# Mutational analysis of a minibinder against a TolC family protein

Target, a TolC family protein from a Deltaproteobacteria bacterium: MILLLSALLSGPAAAAPGWTQILPLGVPQLAQGRPKPALIFGAPQLLGAAASTWAITEMREATFAGDVDRELNFRLISMGTVSFTAAFWFASVVESANHAEQAQAQAQAAMAWQSSRVELTSSVSER

Starting minibinder, 85 residues: SLKVIIPLIIFIAALEEEEPLFMSTLYRKYGKDSPVVKFVKDLFKKILEYLYKLLPENPEEFVAQLAADADKDKDKDKDKDKDNN

Predicted structure:
Amino acid sequence: MILLLSALLSGPAAAAPGWTQILPLGVPQLAQGRPKPALIFGAPQLLGAAASTWAITEMREATFAGDVDRELNFRLISMGTVSFTAAFWFASVVESANHAEQAQAQAQAAMAWQSSRVELTSSVSER
Amino acid sequence: SLKVIIPLIIFIAALEEEEPLFMSTLYRKYGKDSPVVKFVKDLFKKILEYLYKLLPENPEEFVAQLAADADKDKDKDKDKDKDNN
């Protein structure tokens, strides 16, 4: 809890911690202060997780009842929904890492620009 | 990114756990010698073999590269250019 709050308080100014990039449900994009991408990646994962929970529950009930056909059908459905959830999770990890690299490059360029401005301002003021 | 290896490992572990349960269900429906059972068993094997090829071959090298990536993500905190001598 305290570590998470500390990461959130420092994250926008410095950059989201790199370990947040492997988190599911759009947390990486939220840690980057980006709610729209967090919804784009997080909502499919949440829906996929809910569908997977439902399918696994139905599968277990079919197993308990000895209904092999229903068990097989819900095993297939659960594999599909888990795979769908994982695909969006993989995409979220890649997207958040790419954004972090772009944000770092932009920050370095801004620092170089500011150093350049300071040199120009000093030169002008000597005149 | 090396960070995708973590979700990949979790997905592989889940698939390895599911394979025997799914095959048991298929065996009960179609019988051990069914072409369906043989096909699906081969498909699981091929998918797992493909996914294992995506993992790093050396776990020590993977951990070292994760540590290097963490240092890159944390270069504002300290470790990169000042203290690791």
């Amino acid at each position: 809890m305290i570590l998470l709050l500390s990461a959130l308080l420092s994250g926008p100014a410095a950059a989201a911690p790199g370990w947040t990039q492997i988190l599911p449900l759009g947390v990486p994009q939220l840690a980057q202060g980006r709610p729209k991408p967090a919804l784009i990646f997080g909502a499919p994962q949440l829906l996929g997780a809910a569908a997977s929970t439902w399918a696994i529950t139905e599968m277990r009930e079919a197993t308990f009842a000895g209904d092999v056909d229903r068990e097989l059908n819900f095993r297939l459905i659960s594999m599909g929904t888990v795979s769908f959830t994982a695909a969006f999770w993989f995409a979220s990890v890649v997207e958040s890492a790419n954004h972090a690299e772009q944000a770092q490059a932009q920050a370095q360029a801004a620092m170089a620009w500011q150093s350049s401005r300071v040199e120009l301002t000093s030169s002008v003021s000597e005149r | 990114s090396l960070k995708v290896i973590i979700p990949l490992i979790i997905f592989i572990a889940a698939l390895e756990e599911e394979e025997p349960l799914f095959m048991s269900t298929l065996y009960r429906k179609y019988g051990k010698d069914s072409p369906v059972v043989k096909f699906v068993k081969d498909l699981f094997k091929k998918i797992l073999e493909y996914l294992y090829k995506l993992l790093p071959e050396n776990p020590e090298e993977f951990v070292a590269q994760l540590a290097a990536d963490a240092d890159k993500d944390k270069d504002k905190d300290k470790d990169k250019d000042k203290d690791n001598n």

The binder's first helix lay along a helical site on the target. Its N-terminal part covered a hydrophobic patch formed by target Ile22, Ala86, Trp89, Phe90 and Val93. Its later turns met target Leu72, Leu76 and Met79, bordered by the charged Asp69, Glu71 and Arg75.

All structures and effects on binding were computational predictions, not measurements. Each mutant was compared with the incumbent, the best design up to that point. Mutations refer to the binder and lay in its first helix unless otherwise noted.

## 1. E18W/K29N

Under E18W/K29N, predicted binding was far worse. Binder Glu18 had formed a salt bridge with target Arg75, and binder Lys29 another with target Asp69. The mutant could not be placed reliably on the target. Neither replacement is charged, so losing both ion pairs at once may have contributed.

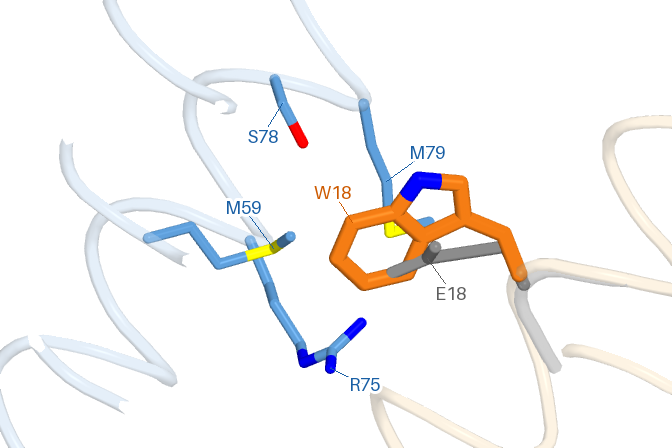
E18W is overlaid on the incumbent's pose, with the old side chain gray, the new one orange and target Met59, Arg75, Ser78 and Met79 blue. The close-ups each come from a single predicted structure, whose polar contacts are dashed; some don't hold up in repeat predictions, and the text doesn't count them.

## 2. I6M/L8F

With I6M/L8F in place, the binder was predicted to underperform the incumbent by a wide margin. Binder Ile6 had rested against target Ile22, while binder Leu8 only grazed target Phe90. No dependable binding mode emerged, although both replacements were hydrophobic; the earlier contacts did not explain so large a loss.

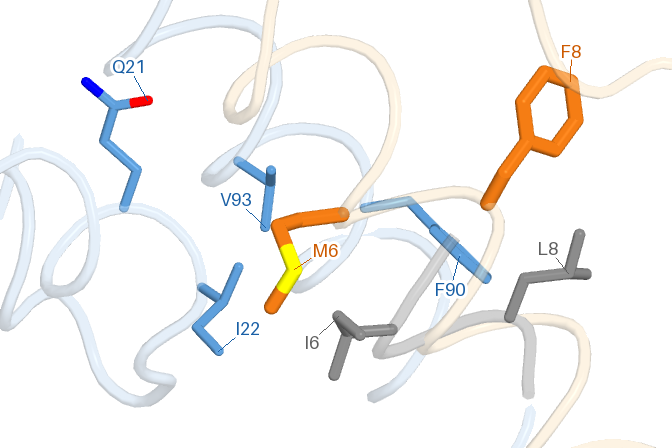
I6M and L8F are superimposed on the incumbent's pose near target Gln21, Ile22, Phe90 and Val93.

## 3. I6A/F22Y

After I6A/F22Y, the binder was expected to show a large loss in affinity. Binder Phe22 had nestled among target Leu72, Arg75, Leu76 and Met79. The mutant's position was uncertain, but tyrosine may have brought a hydroxyl into largely nonpolar surroundings, while alanine at position 6 offered less surface to target Ile22.

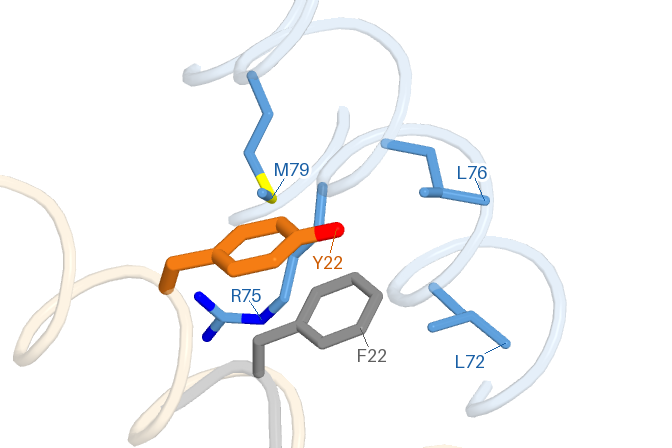
F22Y is overlaid on the incumbent's pose among target Leu72, Arg75, Leu76 and Met79.

## 4. L21Q/F22M

The modelled interaction between the target and the L21Q/F22M mutant benefited greatly. Binder Leu21 had scarcely reached target Arg75, whereas glutamine hydrogen-bonded to it. Binder Met22 retained contact with target Leu72, Arg75 and Leu76, though not Met79, and binder Lys29 gained contact with target Val68. The amide plausibly suited arginine's hydrogen-bond donors, and flexible methionine may have fitted more easily than a ring, but their contributions were not separated. This mutant became the incumbent.

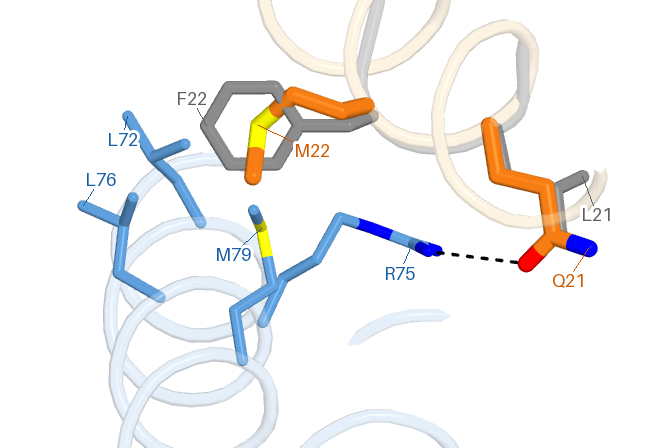
L21Q and F22M are shown with target Leu72, Arg75, Leu76 and Met79.

## 5. I10V/L26F

Within the binder, the I10V/L26F change sharply decreased predicted affinity. Binder Ile10 had leaned on target Trp89, and binder Leu26 on target Leu72. Valine may have fallen short or phenylalanine caused crowding, although the modelled complex was too uncertain to tell.

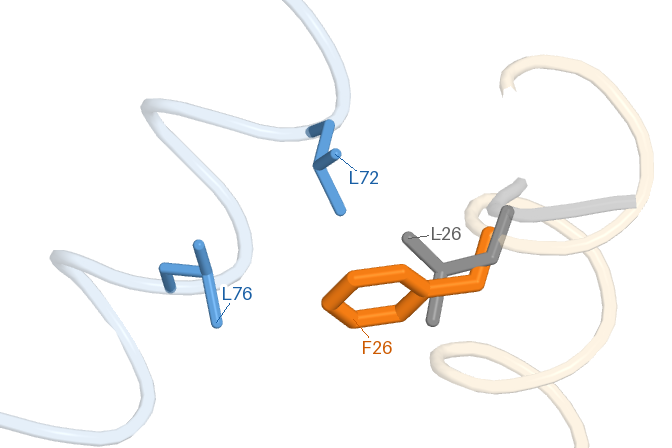
L26F is shown beside target Leu72 and Leu76.

## 6. R28F/F44V

Under R28F/F44V, computed binding was much worse. Binder Arg28 had paired with target Glu71 and lain against Val68, while Phe44, in the binder's second helix, contacted target Met79. The mutant lacked a well-defined placement, perhaps because it gave up both a complementary charge and a broad packing surface.

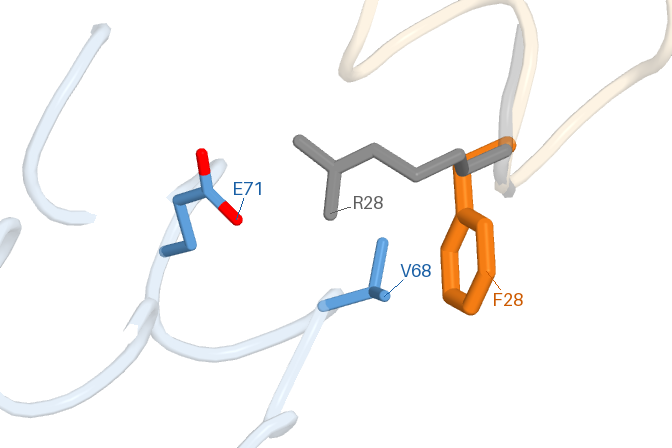
R28F is superimposed on the incumbent's pose beside target Val68 and Glu71.

## 7. M22L/L26Q

With M22L/L26Q in place, the binder was predicted to fall far behind the incumbent. Binder Met22 and Leu26 had jointly covered target Leu72, and the new contacts could not be assigned with confidence. A branched side chain at 22 or a polar amide at 26 may have fitted this hydrophobic patch poorly.

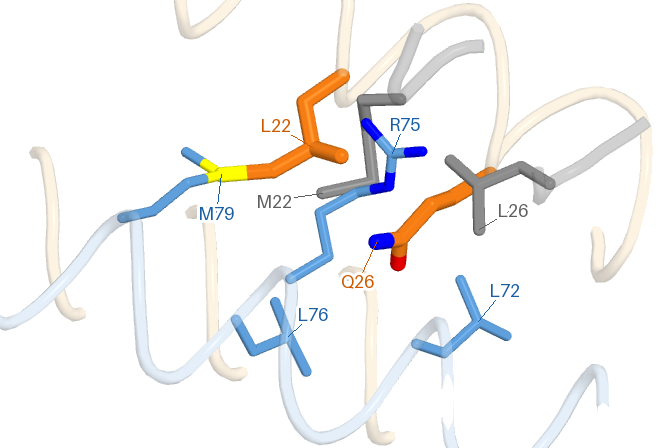
M22L and L26Q are shown with target Leu72, Arg75, Leu76 and Met79.

## 8. I10L/M22Q

After I10L/M22Q, the binder showed a steep loss in computed affinity. Binder Ile10 had met target Trp89, and binder Met22 the patch around target Leu76; the mutant's docking was unresolved. Glutamine resembles methionine in length, suggesting that polarity mattered, although the altered branching at 10 could also have been responsible.

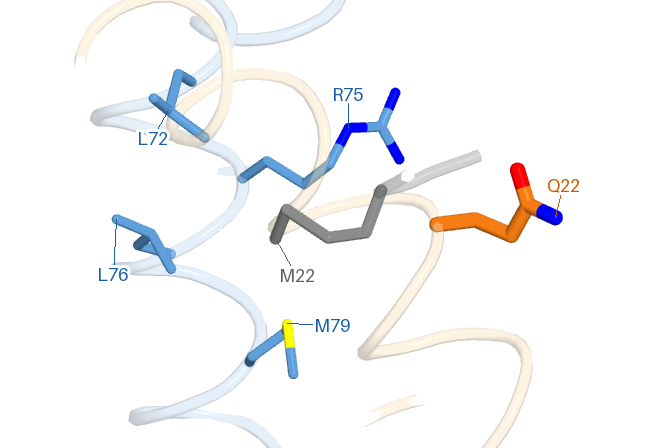
M22Q is overlaid on the incumbent's pose among target Leu72, Arg75, Leu76 and Met79.

## 9. V4T/T25I

The predicted interaction between the target and the V4T/T25I mutant suffered badly. Binder Val4 had contacted target Phe90 and Val93, and binder Thr25 had hydrogen-bonded to target Glu71 and Arg75. No reliable arrangement was found. Removing a hydroxyl from polar partners and adding one beside hydrophobic residues were both plausible costs.

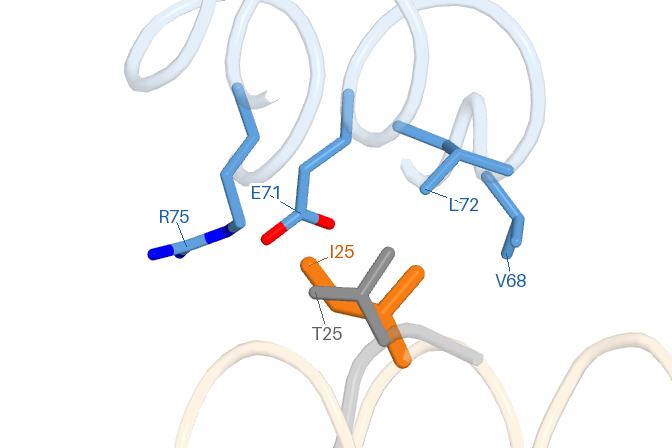
T25I is shown with target Val68, Glu71, Leu72 and Arg75.

## 10. F11H/L26Y

The F11H/L26Y change greatly decreased the binder's expected affinity. Binder Phe11 had covered target Ala86, and binder Leu26 had adjoined target Leu72. The mutant's orientation remained doubtful. Histidine offers less hydrophobic surface than phenylalanine, and tyrosine may have been a poor steric substitute for leucine.

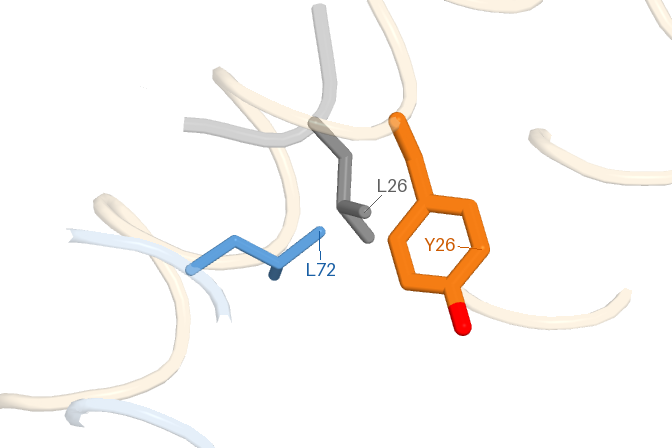
L26Y is superimposed on the incumbent's pose next to target Leu72.

## 11. F11I/R28E

Under F11I/R28E, modelled binding was far worse. The mutations removed the ring over target Ala86 and reversed the charge that had paired with target Glu71. Repulsion between the two glutamates was a plausible contributor, though no trustworthy structure was available to support it.

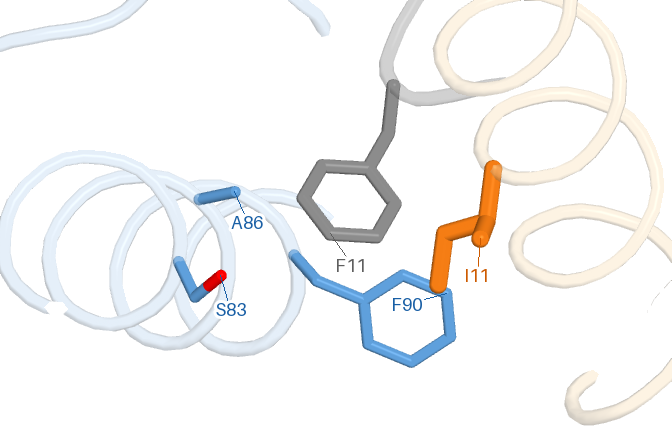
F11I is overlaid on the incumbent's pose near target Ser83, Ala86 and Phe90.

## 12. K29G/Y30H

With K29G/Y30H in place, the binder was expected to underperform the incumbent severely. Binder Lys29 had paired with target Asp69 and touched Val68 and Leu72, whereas binder Tyr30 only brushed target Leu72. The mutant had no clear binding mode. Glycine cannot supply lysine's contacts and may also have loosened the helix.

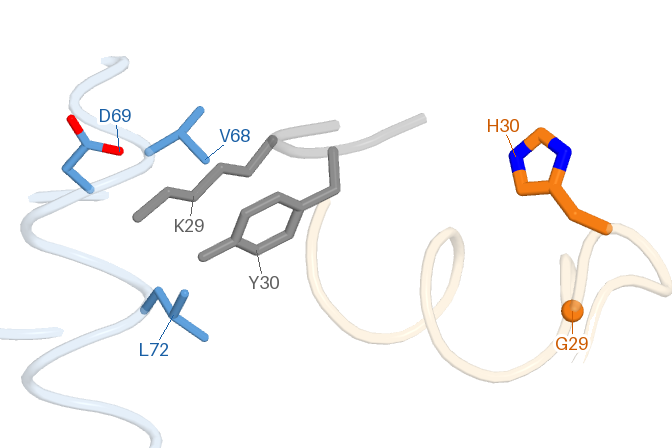
K29G and Y30H are superimposed on the incumbent's pose beside target Val68, Asp69 and Leu72.

## 13. V4M/I10Y

After V4M/I10Y, the binder showed a large loss in predicted affinity. Binder Met4 kept valine's contact with target Phe90 but exchanged Val93 for Val94. Binder Tyr10 lay against target Trp89, as isoleucine had. These modest changes did not account for the outcome.

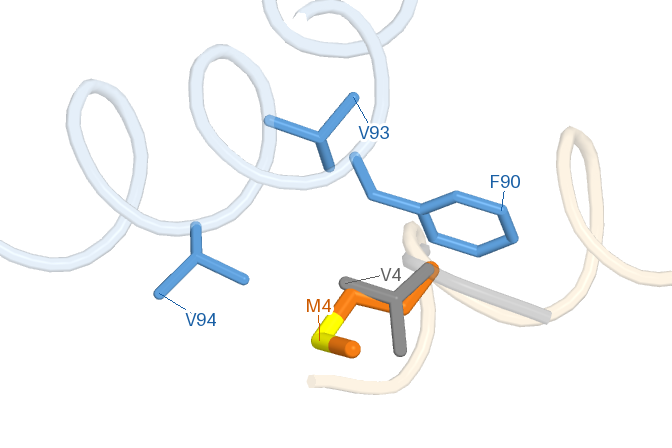
V4M is shown with target Phe90, Val93 and Val94.

## 14. I6L/K29Q

The computed interaction between the target and the I6L/K29Q mutant suffered heavily. Leucine reshaped the side chain that had met target Ile22, and glutamine removed the charge opposite target Asp69. The complex was poorly defined, but the result was consistent with a role for that salt bridge, as were the earlier losses involving position 29.

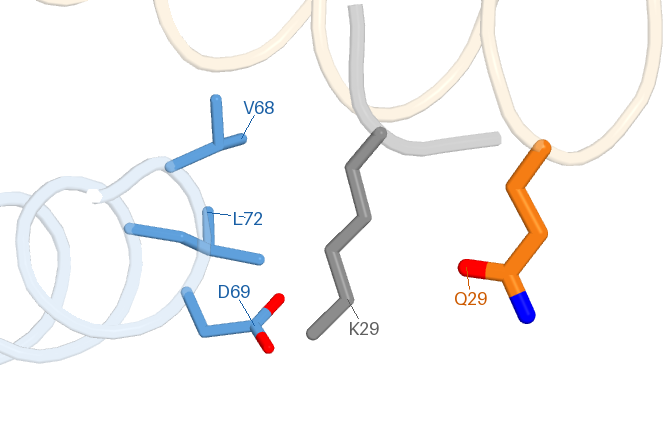
K29Q is overlaid on the incumbent's pose near target Val68, Asp69 and Leu72.

## 15. K3R/E18D

Within the binder, the K3R/E18D change strongly decreased modelled affinity. Binder Lys3 had contacted target Gly18, Gln21 and Ile22; arginine lost the first contact but hydrogen-bonded to target Gln21. Binder Asp18 lost glutamate's salt bridge to target Arg75 and most of its contact with Met79. Both charges were conserved, suggesting that side-chain reach or shape mattered.

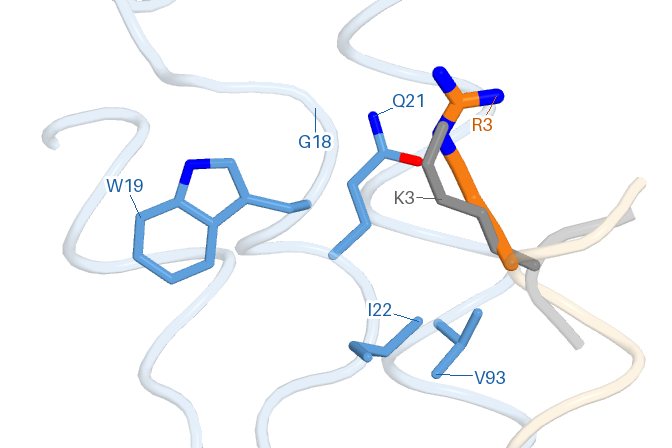
K3R is shown with target Gly18, Trp19, Gln21, Ile22 and Val93.

## 16. K3N/F11Y

Under K3N/F11Y, predicted binding was better. Where lysine had only packed, binder Asn3 hydrogen-bonded to target Gln21 and the Gly18 backbone, while still touching Ile22. Binder Tyr11 preserved the ring contact with target Ala86 and added packing and a hydrogen bond to Ser83. Elsewhere, binder Val4 gained target Val94, and binder Met22 shifted from target Leu72 to Met79. Either mutation may have helped by adding polar bonds while retaining packing, and both were carried forward.

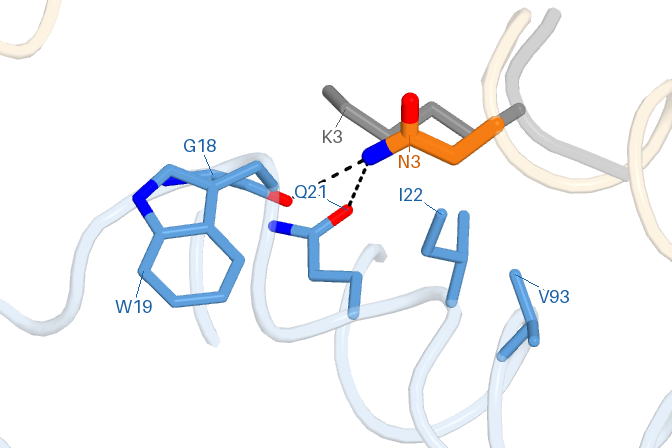
K3N is shown with target Gly18, Trp19, Gln21, Ile22 and Val93.

## 17. E18K/R28H

With E18K/R28H in place, the binder was predicted to trail far behind the incumbent. Binder Glu18 and Arg28 had formed salt bridges with target Arg75 and Glu71, respectively. The mutant could not be positioned with confidence. Lysine may have repelled target Arg75, and the shorter, mostly neutral histidine was probably a poor replacement for arginine.

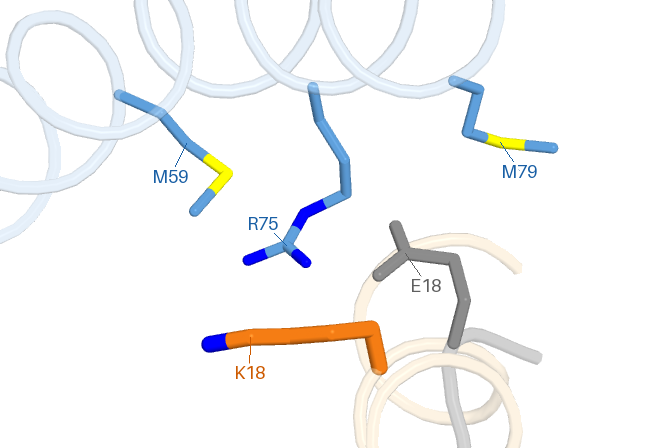
E18K is superimposed on the incumbent's pose near target Met59, Arg75 and Met79.

## 18. I10F/E18Q

After I10F/E18Q, predicted affinity was roughly at parity with the incumbent, which was retained. Binder Phe10 maintained contact with target Trp89, while binder Gln18 lost the salt bridge to target Arg75 and only skimmed Met79 and Val82. Binder Met22 moved back from target Met79 to Leu72, and binder Val4 and Lys29 lost target Val94 and Leu72, respectively. The salt bridge thus seemed dispensable, unless phenylalanine compensated for it.

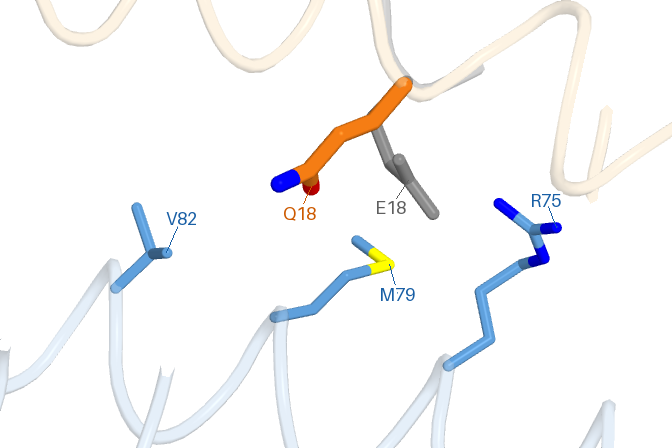
E18Q is shown with target Arg75, Met79 and Val82.

## 19. V4Y/A14Y

The modelled interaction between the target and the V4Y/A14Y mutant benefited. Binder Ala14 had made no persistent contact, whereas tyrosine reached target Val82. Binder Tyr4 kept target Phe90 but gave up Val93 and Val94. Meanwhile, binder Pro7 gained contacts with target Phe90 and Val93, and the binder's Ser1 backbone hydrogen-bonded to target Glu101. The gain may have reflected wider coverage, a reseated N-terminus or both. Both mutations were kept.

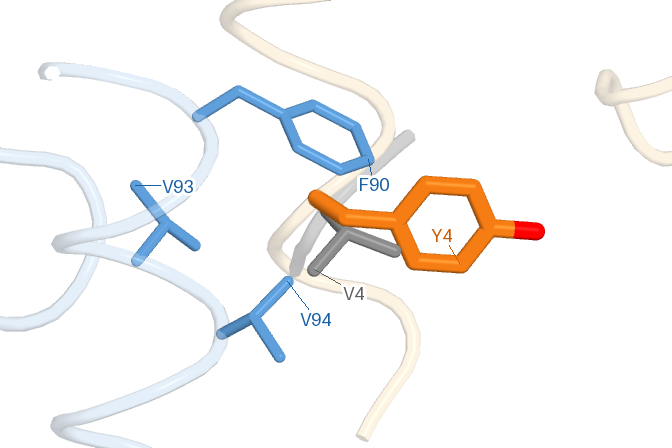
V4Y is shown with target Phe90, Val93 and Val94.

## Final design and target preferences

The best design carried K3N/V4Y/F11Y/A14Y/L21Q/F22M and was predicted to bind far better than the starting design.

Final sequence: SLNYIIPLIIYIAYLEEEEPQMMSTLYRKYGKDSPVVKFVKDLFKKILEYLYKLLPENPEEFVAQLAADADKDKDKDKDKDKDNN

Its interface was modelled with confidence and also involved the binder's third helix. There, Leu66 contacted target Trp19 and Ile22, while binder Ala70 rested against that tryptophan and binder Asp73 hydrogen-bonded to it.

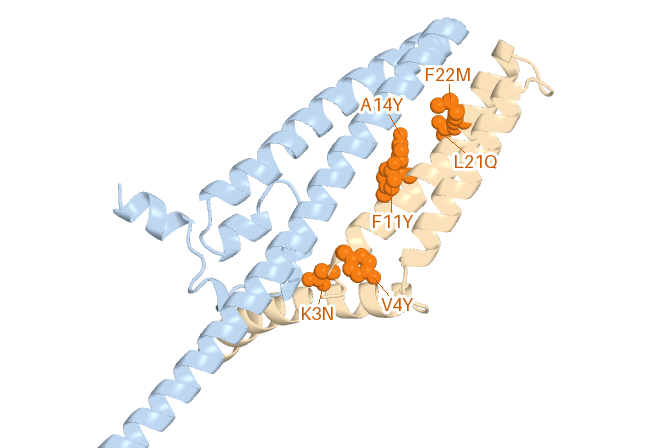
The final complex is shown with the target pale blue, the binder pale orange and side chains that differ from the start as orange spheres.

Because mutations came in pairs, preferences at single positions remained inferences. Along the target surface from Val82 to Val93, the predictions favored hydrophobic and aromatic binder residues: Tyr4, Pro7, Tyr14, isoleucine or possibly phenylalanine at 10, and Tyr11, which also bonded to target Ser83. Near target Gly18, Gln21 and Ile22, they favored a short amide at binder position 3 alongside Ile6.

Around target Leu72, Leu76 and Met79, the favored binder residues were the nonpolar Met22, Leu26 and Phe44. The charged border was best matched by hydrogen bonds from binder Gln21 and Thr25, and by positive Arg28 and Lys29 opposite target Glu71 and Asp69. Binder position 18 accepted glutamate or, together with Phe10, glutamine.

The predictions disfavored mutants that removed the positive charge at binder position 28 or 29, put polar groups at 22 or 26, enlarged Leu26, replaced Ile6 or Thr25, or placed tryptophan, aspartate or lysine at 18. Even pairs of conservative substitutions brought large predicted losses, suggesting that this site was sensitive to side-chain shape as well as chemical class.